Engineer: The target is a CopG-family ribbon-helix-helix protein from Hymenobacter: MPYKEDRPQIGLKFTATEYASLQAEADRAGVPVNTYARHLITERGQQPLGAEAASVRAHYQQREVVHQQLLDEYAQAAYQARALSQQVKFFRQQFLFLQWCVANNRPELLPEALQEALAQPELSVVLPGEENPALDTDSLENAPVLSATPVKKR

The starting minibinder is: MSKEEKIEKYKKEIKELEKEIKETKKEIAELKKEIIEKLKKLVEGGNDAPIEEVEELIELFKEAIKLFEKLIINYILVHIKKVKVKLQ

Here is the predicted structure of the unmutated complex.
């Protein structure tokens, strides 16, 4: 359908280079080149199309920052829980064996079992977080002995 | 409740949990000292370790497990509440 007379038209001529550039911009915006050109001309004084796209991009970038922070919090929680779970496993293994010895009337096994328990590093090492009050907030990570885990910052 | 009031509520709860974590760590350290002392005495006693003393040691180990489990739960709760603050 041809344009109606009550809808004025302007004719714009572009060089091939100018048209190719305009087409590329329209393609990046996801609209036909005529629509893109009309948008630039008619809405120029309100909010430039590039400024709106930058605002949307900044919003998604901020959400990605928050998302990464949440992943880091989960990683820290998992790391702390695993480190403490190793302590729980140690104490459970020791008491269950001692309890079994008592319950089954095997006192001859107790001297070696007690000596084994005393030799374990979980007992001889000061608890994570008790070593230094300045490090209590980072007790599971005070000296980064675990090279693959997050690096401690004071 | 407003966003700001929720954030302050969670931060207050985090502070209380961190205080509880610090206190639990102290209890664990004291309990480990008691366990080490009792273990040393029982080892020095050799084959004459009294069963009652071994049973007391077993109860100390059980208490240590309870304190470590409490510590784990409180660490997880702190992280959950920190996530809630960021999601406001």
């Amino acid at each position: 359908m041809p344009y109606k007379e009550d809808r004025p038209q302007i004719g714009l001529k572009f060089t091939a280079t100018e048209y190719a550039s305009l087409q590329a911009e329209a393609d990046r915006a996801g609209v036909p080149v005529n629509t893109y050109a009309r948008h630039l001309i008619t809405e120029r004084g309100q909010q430039p199309l590039g400024a709106e796209a930058a605002s949307v991009r900044a919003h998604y970038q901020q959400r990605e920052v928050v998302h990464q922070q949440l992943l880091d919090e989960y990683a820290q929680a998992a790391y702390q829980a695993r480190a403490l779970s190793q302590q729980v496993k140690f104490f459970r293994q020791q008491f269950l064996f001692l309890q079994w010895c008592v319950a089954n009337n095997r006192p001859e096994l107790l001297p070696e079992a007690l000596q084994e328990a005393l030799a374990q590093p979980e007992l001889s090492v000061v608890l994570p977080g008790e070593e230094n009050p300045a490090l209590d907030t980072d007790s599971l990570e005070n000296a980064p002995v675990l090279s693959a885990t997050p690096v401690k910052k004071r | 409740m407003s966003k700001e009031e929720k954030i302050e509520k969670y931060k207050k709860e985090i502070k209380e949990l961190e205080k509880e974590i610090k206190e639990t760590k102290k209890e664990i350290a004291e309990l480990k000292k008691e366990i080490i002392e009792k273990l040393k005495k029982l080892v020095e006693g050799g084959n004459d370790a009294p069963i009652e003393e071994v049973e007391e040691l077993i109860e100390l180990f059980k208490e240590a497990i309870k304190l470590f489990e409490k510590l784990i739960i409180n660490y997880i709760l702190v992280h959950i509440k920190k996530v809630k603050v960021k999601l406001q």

All structures here are computed, so every effect on binding is a prediction, not a measurement.

What's the predicted outcome of E55D/K82P? In the binder's second helix, E55 grazes target V102 and K82 grazes target E73.

Analyst: A large reduction, with no reliable bound pose. Neither original residue makes much contact, so I suspect the helix itself: proline breaks its backbone hydrogen bonding, and aspartate suits it less than glutamate.

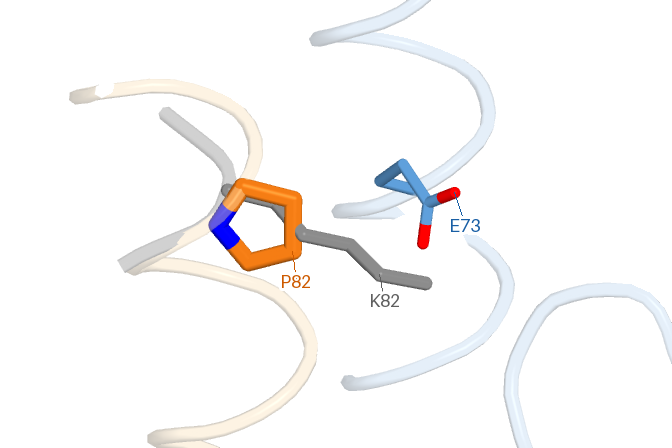
K82P near target E73, with the old side chain gray, the new one orange and target residues blue. In every panel, a dashed line is a polar contact in that particular model; the discussion ignores those that don't recur across predictions.

Engineer: Would you tag I58V/I65Y better, worse or a tie? Both are in the second helix, I58 against target F95, L98 and Q99, and I65 against target F91, R92 and F95.

Analyst: Far worse, by prediction, and the binder has no convincing placement. Valine may underfill this largely hydrophobic patch, while tyrosine may crowd it.

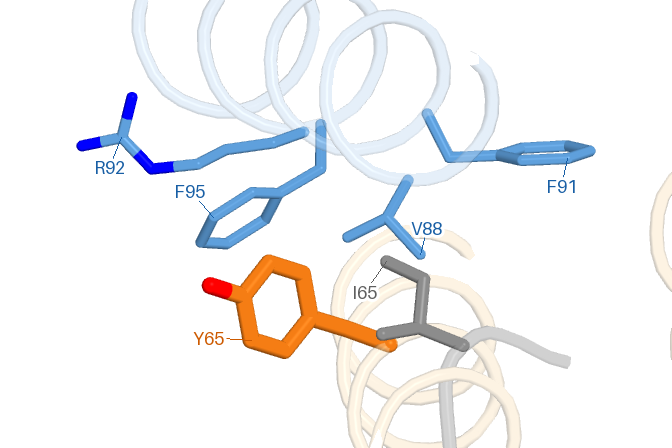
I65Y with target V88, F91, R92 and F95.

Engineer: Does N47W/K62E make the binder stickier? Its loop residue N47 brushes target P111, and K62 rests on target F95.

Analyst: No, it's predicted to be much less sticky, with no dependable pose. Tryptophan may be too bulky for the loop, or glutamate may replace lysine's long aliphatic stem poorly.

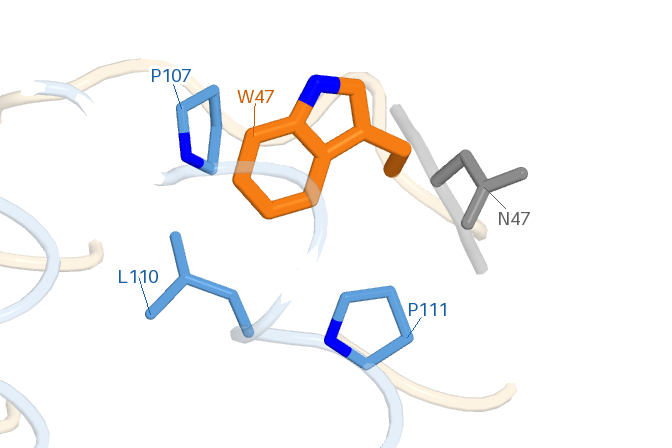
N47W, overlaid on the parent's pose, near target P107, L110 and P111.

Engineer: True or false: K26H/V43Y weakens binding. In the first helix, K26 has no lasting target contact, while V43 meets target L114 and Q115.

Analyst: True, predicted binding becomes much weaker. H26 makes no lasting contact either, and Y43 keeps Q115 but loses L114. The ring may fit this spot poorly.

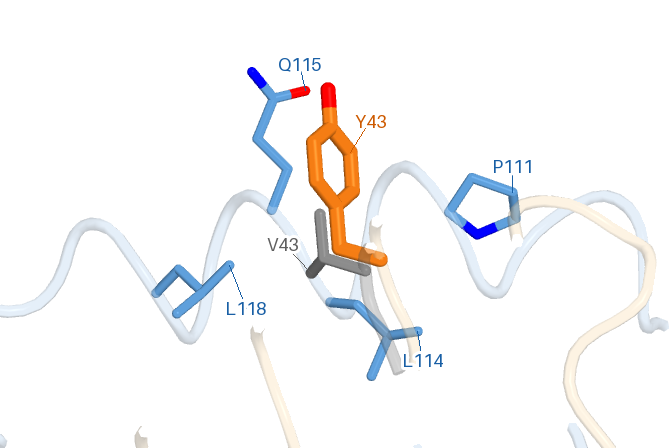
V43Y with target P111, L114, Q115 and L118.

Engineer: What comes of K25T/F61L? Binder K25 skims the target loop from L127 to E130, and F61 nestles among target F91, Q94, F95 and L98.

Analyst: A large predicted reduction, leaving the pose uncertain. Losing an aromatic ring beside the target's phenylalanines is a plausible cause, though the threonine could contribute.

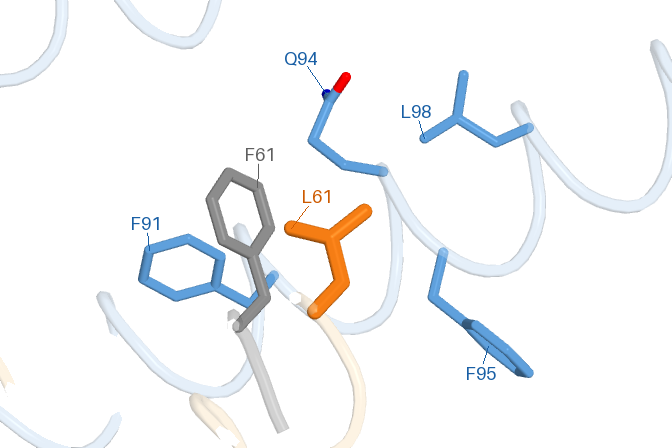
F61L with target F91, Q94, F95 and L98.

Engineer: Better, worse or a tie for K32R/I58E? Binder K32 lies against target F91 and hydrogen-bonds to Q87 and the E122 backbone. Binder I58 covers target F95, L98 and Q99.

Analyst: Far worse in the prediction, with no trustworthy pose. Glutamate probably pays heavily for bringing charge into a greasy patch, and arginine may not reproduce lysine's bonding geometry.

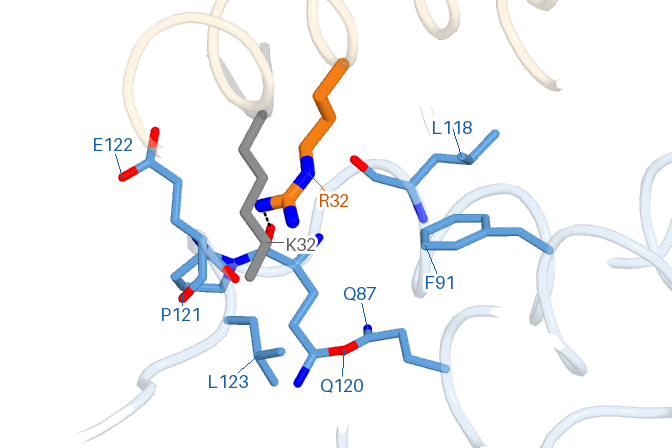
K32R with nearby target residues including Q87, F91 and E122.

Engineer: Is F61Y/H79F stickier? Binder F61 touches target F91, Q94, F95 and L98, and H79, farther along the second helix, touches target A77.

Analyst: Yes, it's predicted to be stickier, and it becomes the parent sequence. Y61 keeps the same partners, while F79 spans target E73, Y74 and A77. Binder I51 also gains target V102, and K82 forms a salt bridge with E73. Broader nonpolar packing at 79 may help, but I can't credit either mutation alone.

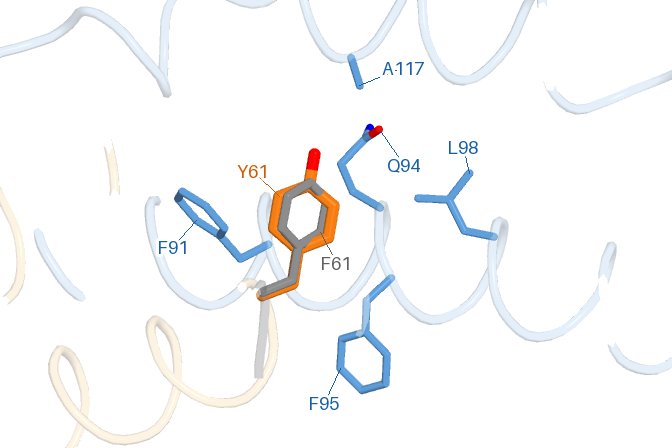
F61Y with target F91, Q94, F95, L98 and A117.

Engineer: True or false: L39K/L42H weakens binding. In the starting complex, both first-helix leucines touch target L114, and L39 also reaches A117 and L118.

Analyst: True, it's predicted to be much weaker, and no clear pose emerges. These nonpolar target residues probably offer little compensation for burying charged or polar groups.

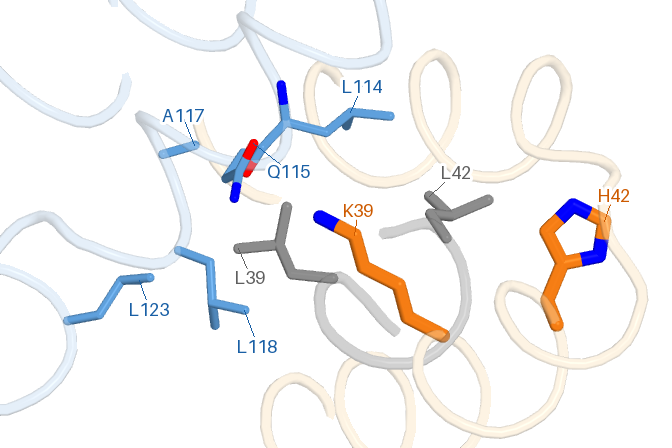
L39K/L42H, overlaid on the parent's pose, near target L114, A117 and L118.

Engineer: What's the outcome of L71Y/I72V? Both binder residues lean on target L84.

Analyst: A large predicted reduction, although both still touch L84. Binder K86 gains a salt bridge to target E73, but binder K32, I51 and Y75 lose their links to target Q87, V102 and L84, respectively. Reshaping this spot may shift the binder's overall seating.

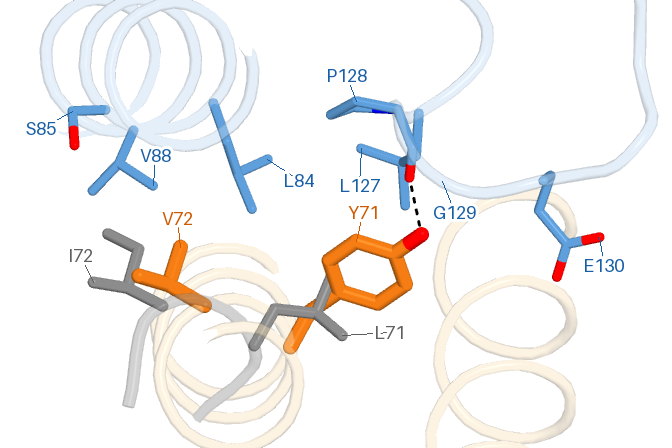
L71Y/I72V around target L84, S85, V88 and L127.

Engineer: How would you tag K25E/Y61L? Binder K25 now touches target G129, and Y61 sits among target F91, Q94, F95 and L98.

Analyst: Worse, as modelled. L61 loses L98, suggesting that leucine lacks the ring's reach. E25 only skims the target loop, where E130 might repel it.

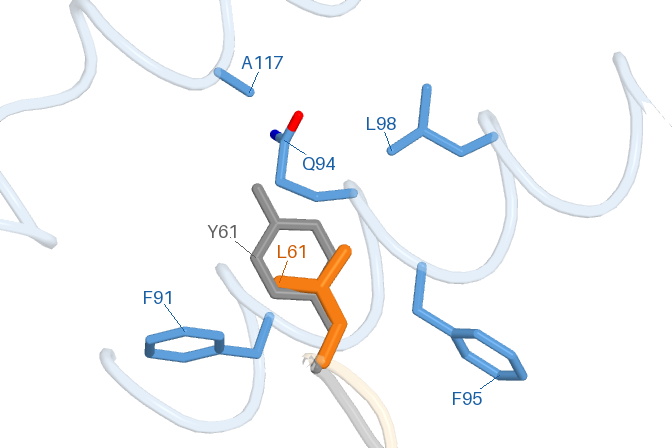
Y61L with target F91, Q94, F95, L98 and A117.

Engineer: Does I72V/F79G add stickiness? Binder I72 contacts target L84, and F79 covers target E73, Y74 and A77.

Analyst: No, predicted binding is much weaker. V72 keeps L84, but G79 has no lasting contact, and binder Y61 loses target L98 amid other shifts. Glycine removes a packing surface and may loosen the helix, though I72V could share the blame.

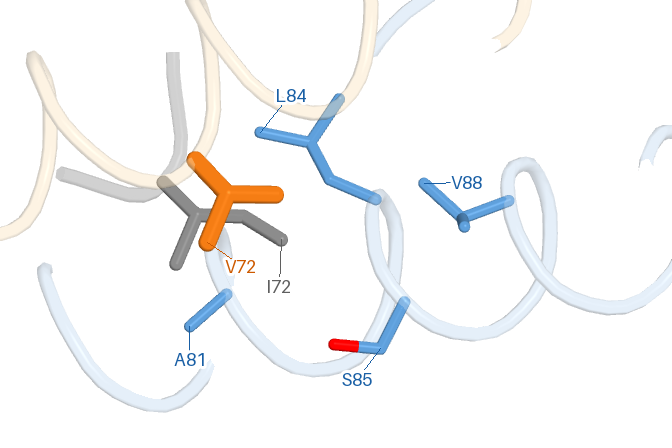
I72V with target A81, L84, S85 and V88.

Engineer: True or false: Y61V/K82N weakens binding. Binder Y61 touches target F91, Q94, F95 and L98, and K82 is salt-bridged to target E73.

Analyst: True, it's expected to be far weaker. V61 retains only F91 and F95, and the neutral N82 hardly reaches E73. Binder K86 takes over the salt bridge, apparently without making up for the losses.

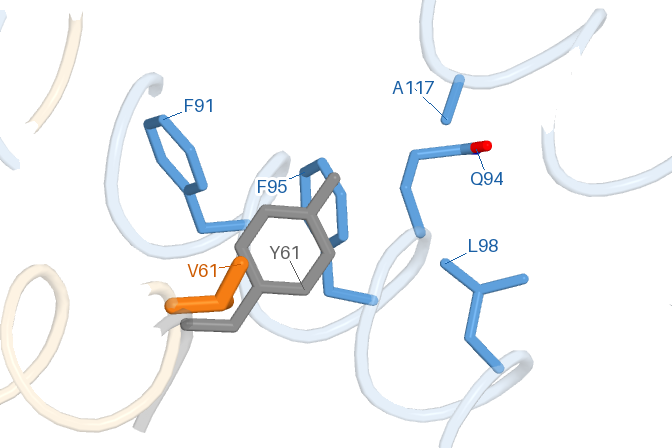
Y61V with target F91, Q94, F95, L98 and A117.

Engineer: What's the outcome of V43I/F68H? Binder V43 meets target L114 and Q115, while F68 touches target L84, Q87, V88, F91 and L127.

Analyst: A predicted improvement, making this the new parent sequence. I43 keeps valine's partners. H68 packs more narrowly, against Q87 and F91, but hydrogen-bonds to Q87. Binder I36 gains target L118, while some contacts go, including binder E69's salt bridge to target R92. A polar ring may suit the glutamine, and isoleucine may fill its site better, but their contributions can't be separated.

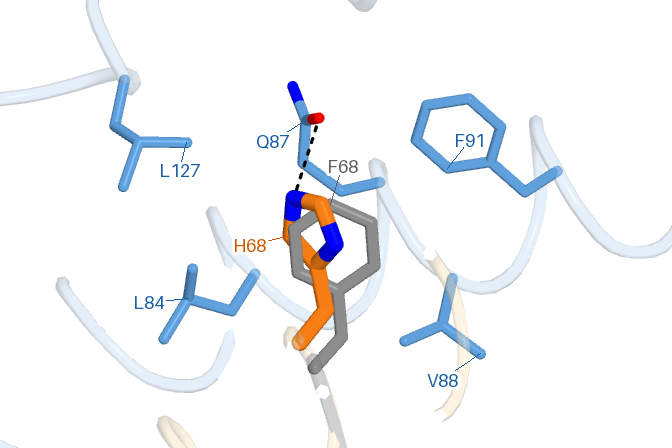
F68H with target L84, Q87, V88, F91 and L127.

Engineer: Better, worse or a tie for I36K/K82R? In the binder, I36 rests on target L118 and L123, and K82 pairs with target E73.

Analyst: The prediction is worse. K36 touches the same leucines but brings charge beside them, and R82 touches E73 without the salt bridge. Either could hurt, even though binder E69 and K86 gain salt bridges to target R92 and E73.

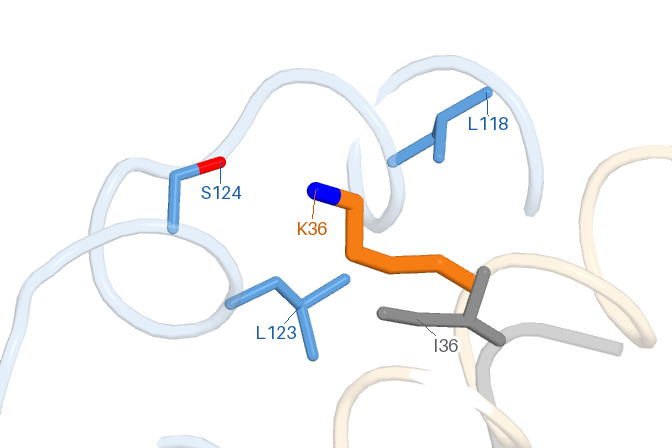
I36K with target L118, L123 and S124.

Engineer: Is Y61V/I72R stickier? Binder Y61 contacts target F91, Q94, F95 and L98, and I72 contacts target L84.

Analyst: No, it's predicted to be far less sticky. V61 again loses Q94 and L98. R72 spreads over target A81, L84 and S85, but none offers an opposite charge, so its wider reach may be worth little.

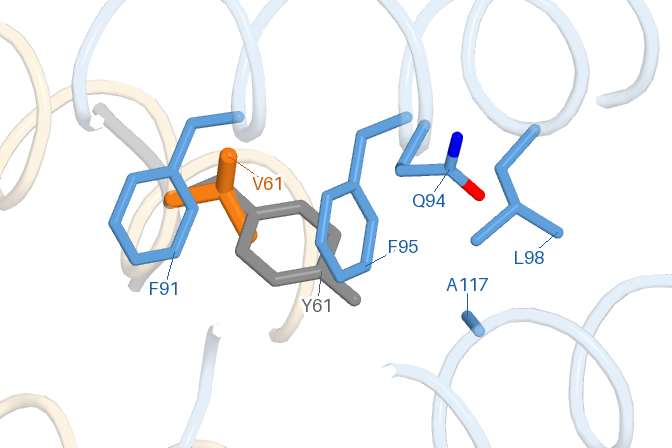
Y61V beside target F91, Q94, F95, L98 and A117.

Engineer: Which design comes out best overall?

Analyst: V43I/F61Y/F68H/H79F, which is predicted to bind far better than the start, with a confidently modelled interface: MSKEEKIEKYKKEIKELEKEIKETKKEIAELKKEIIEKLKKLIEGGNDAPIEEVEELIELYKEAIKLHEKLIINYILVFIKKVKVKLQ

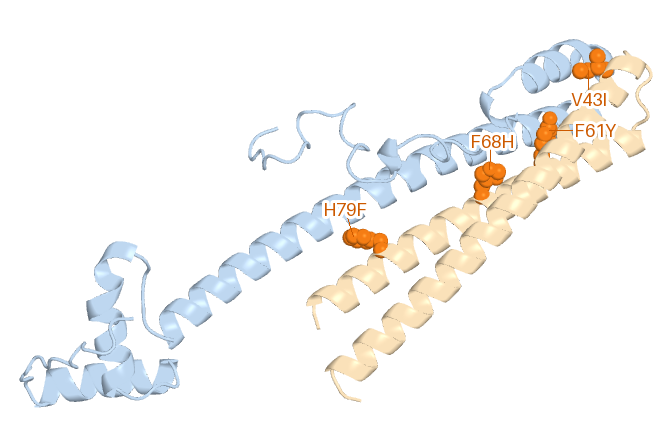
The final complex, with the target pale blue, the binder pale orange and the changed side chains as orange spheres.

Engineer: What does this target want from a binder?

Analyst: The predictions favor a hydrophobic core around target F91, F95 and L98, with an aromatic ring at binder position 61 and isoleucines at 58 and 65. They favor aliphatic residues at binder 36, 39, 42 and 43 against target L114, L118 and L123, leucine and isoleucine at 71 and 72 against target L84, and phenylalanine at 79 beside target Y74 and A77. The favored polar contacts are binder K32 and H68 with target Q87, and binder K82 with target E73.

They disfavor charge on the hydrophobic patches, smaller side chains at 61, tyrosine at 43, 65 or 71, and proline or glycine within the second helix. Since every mutant carries paired mutations, each single-position preference remains an inference.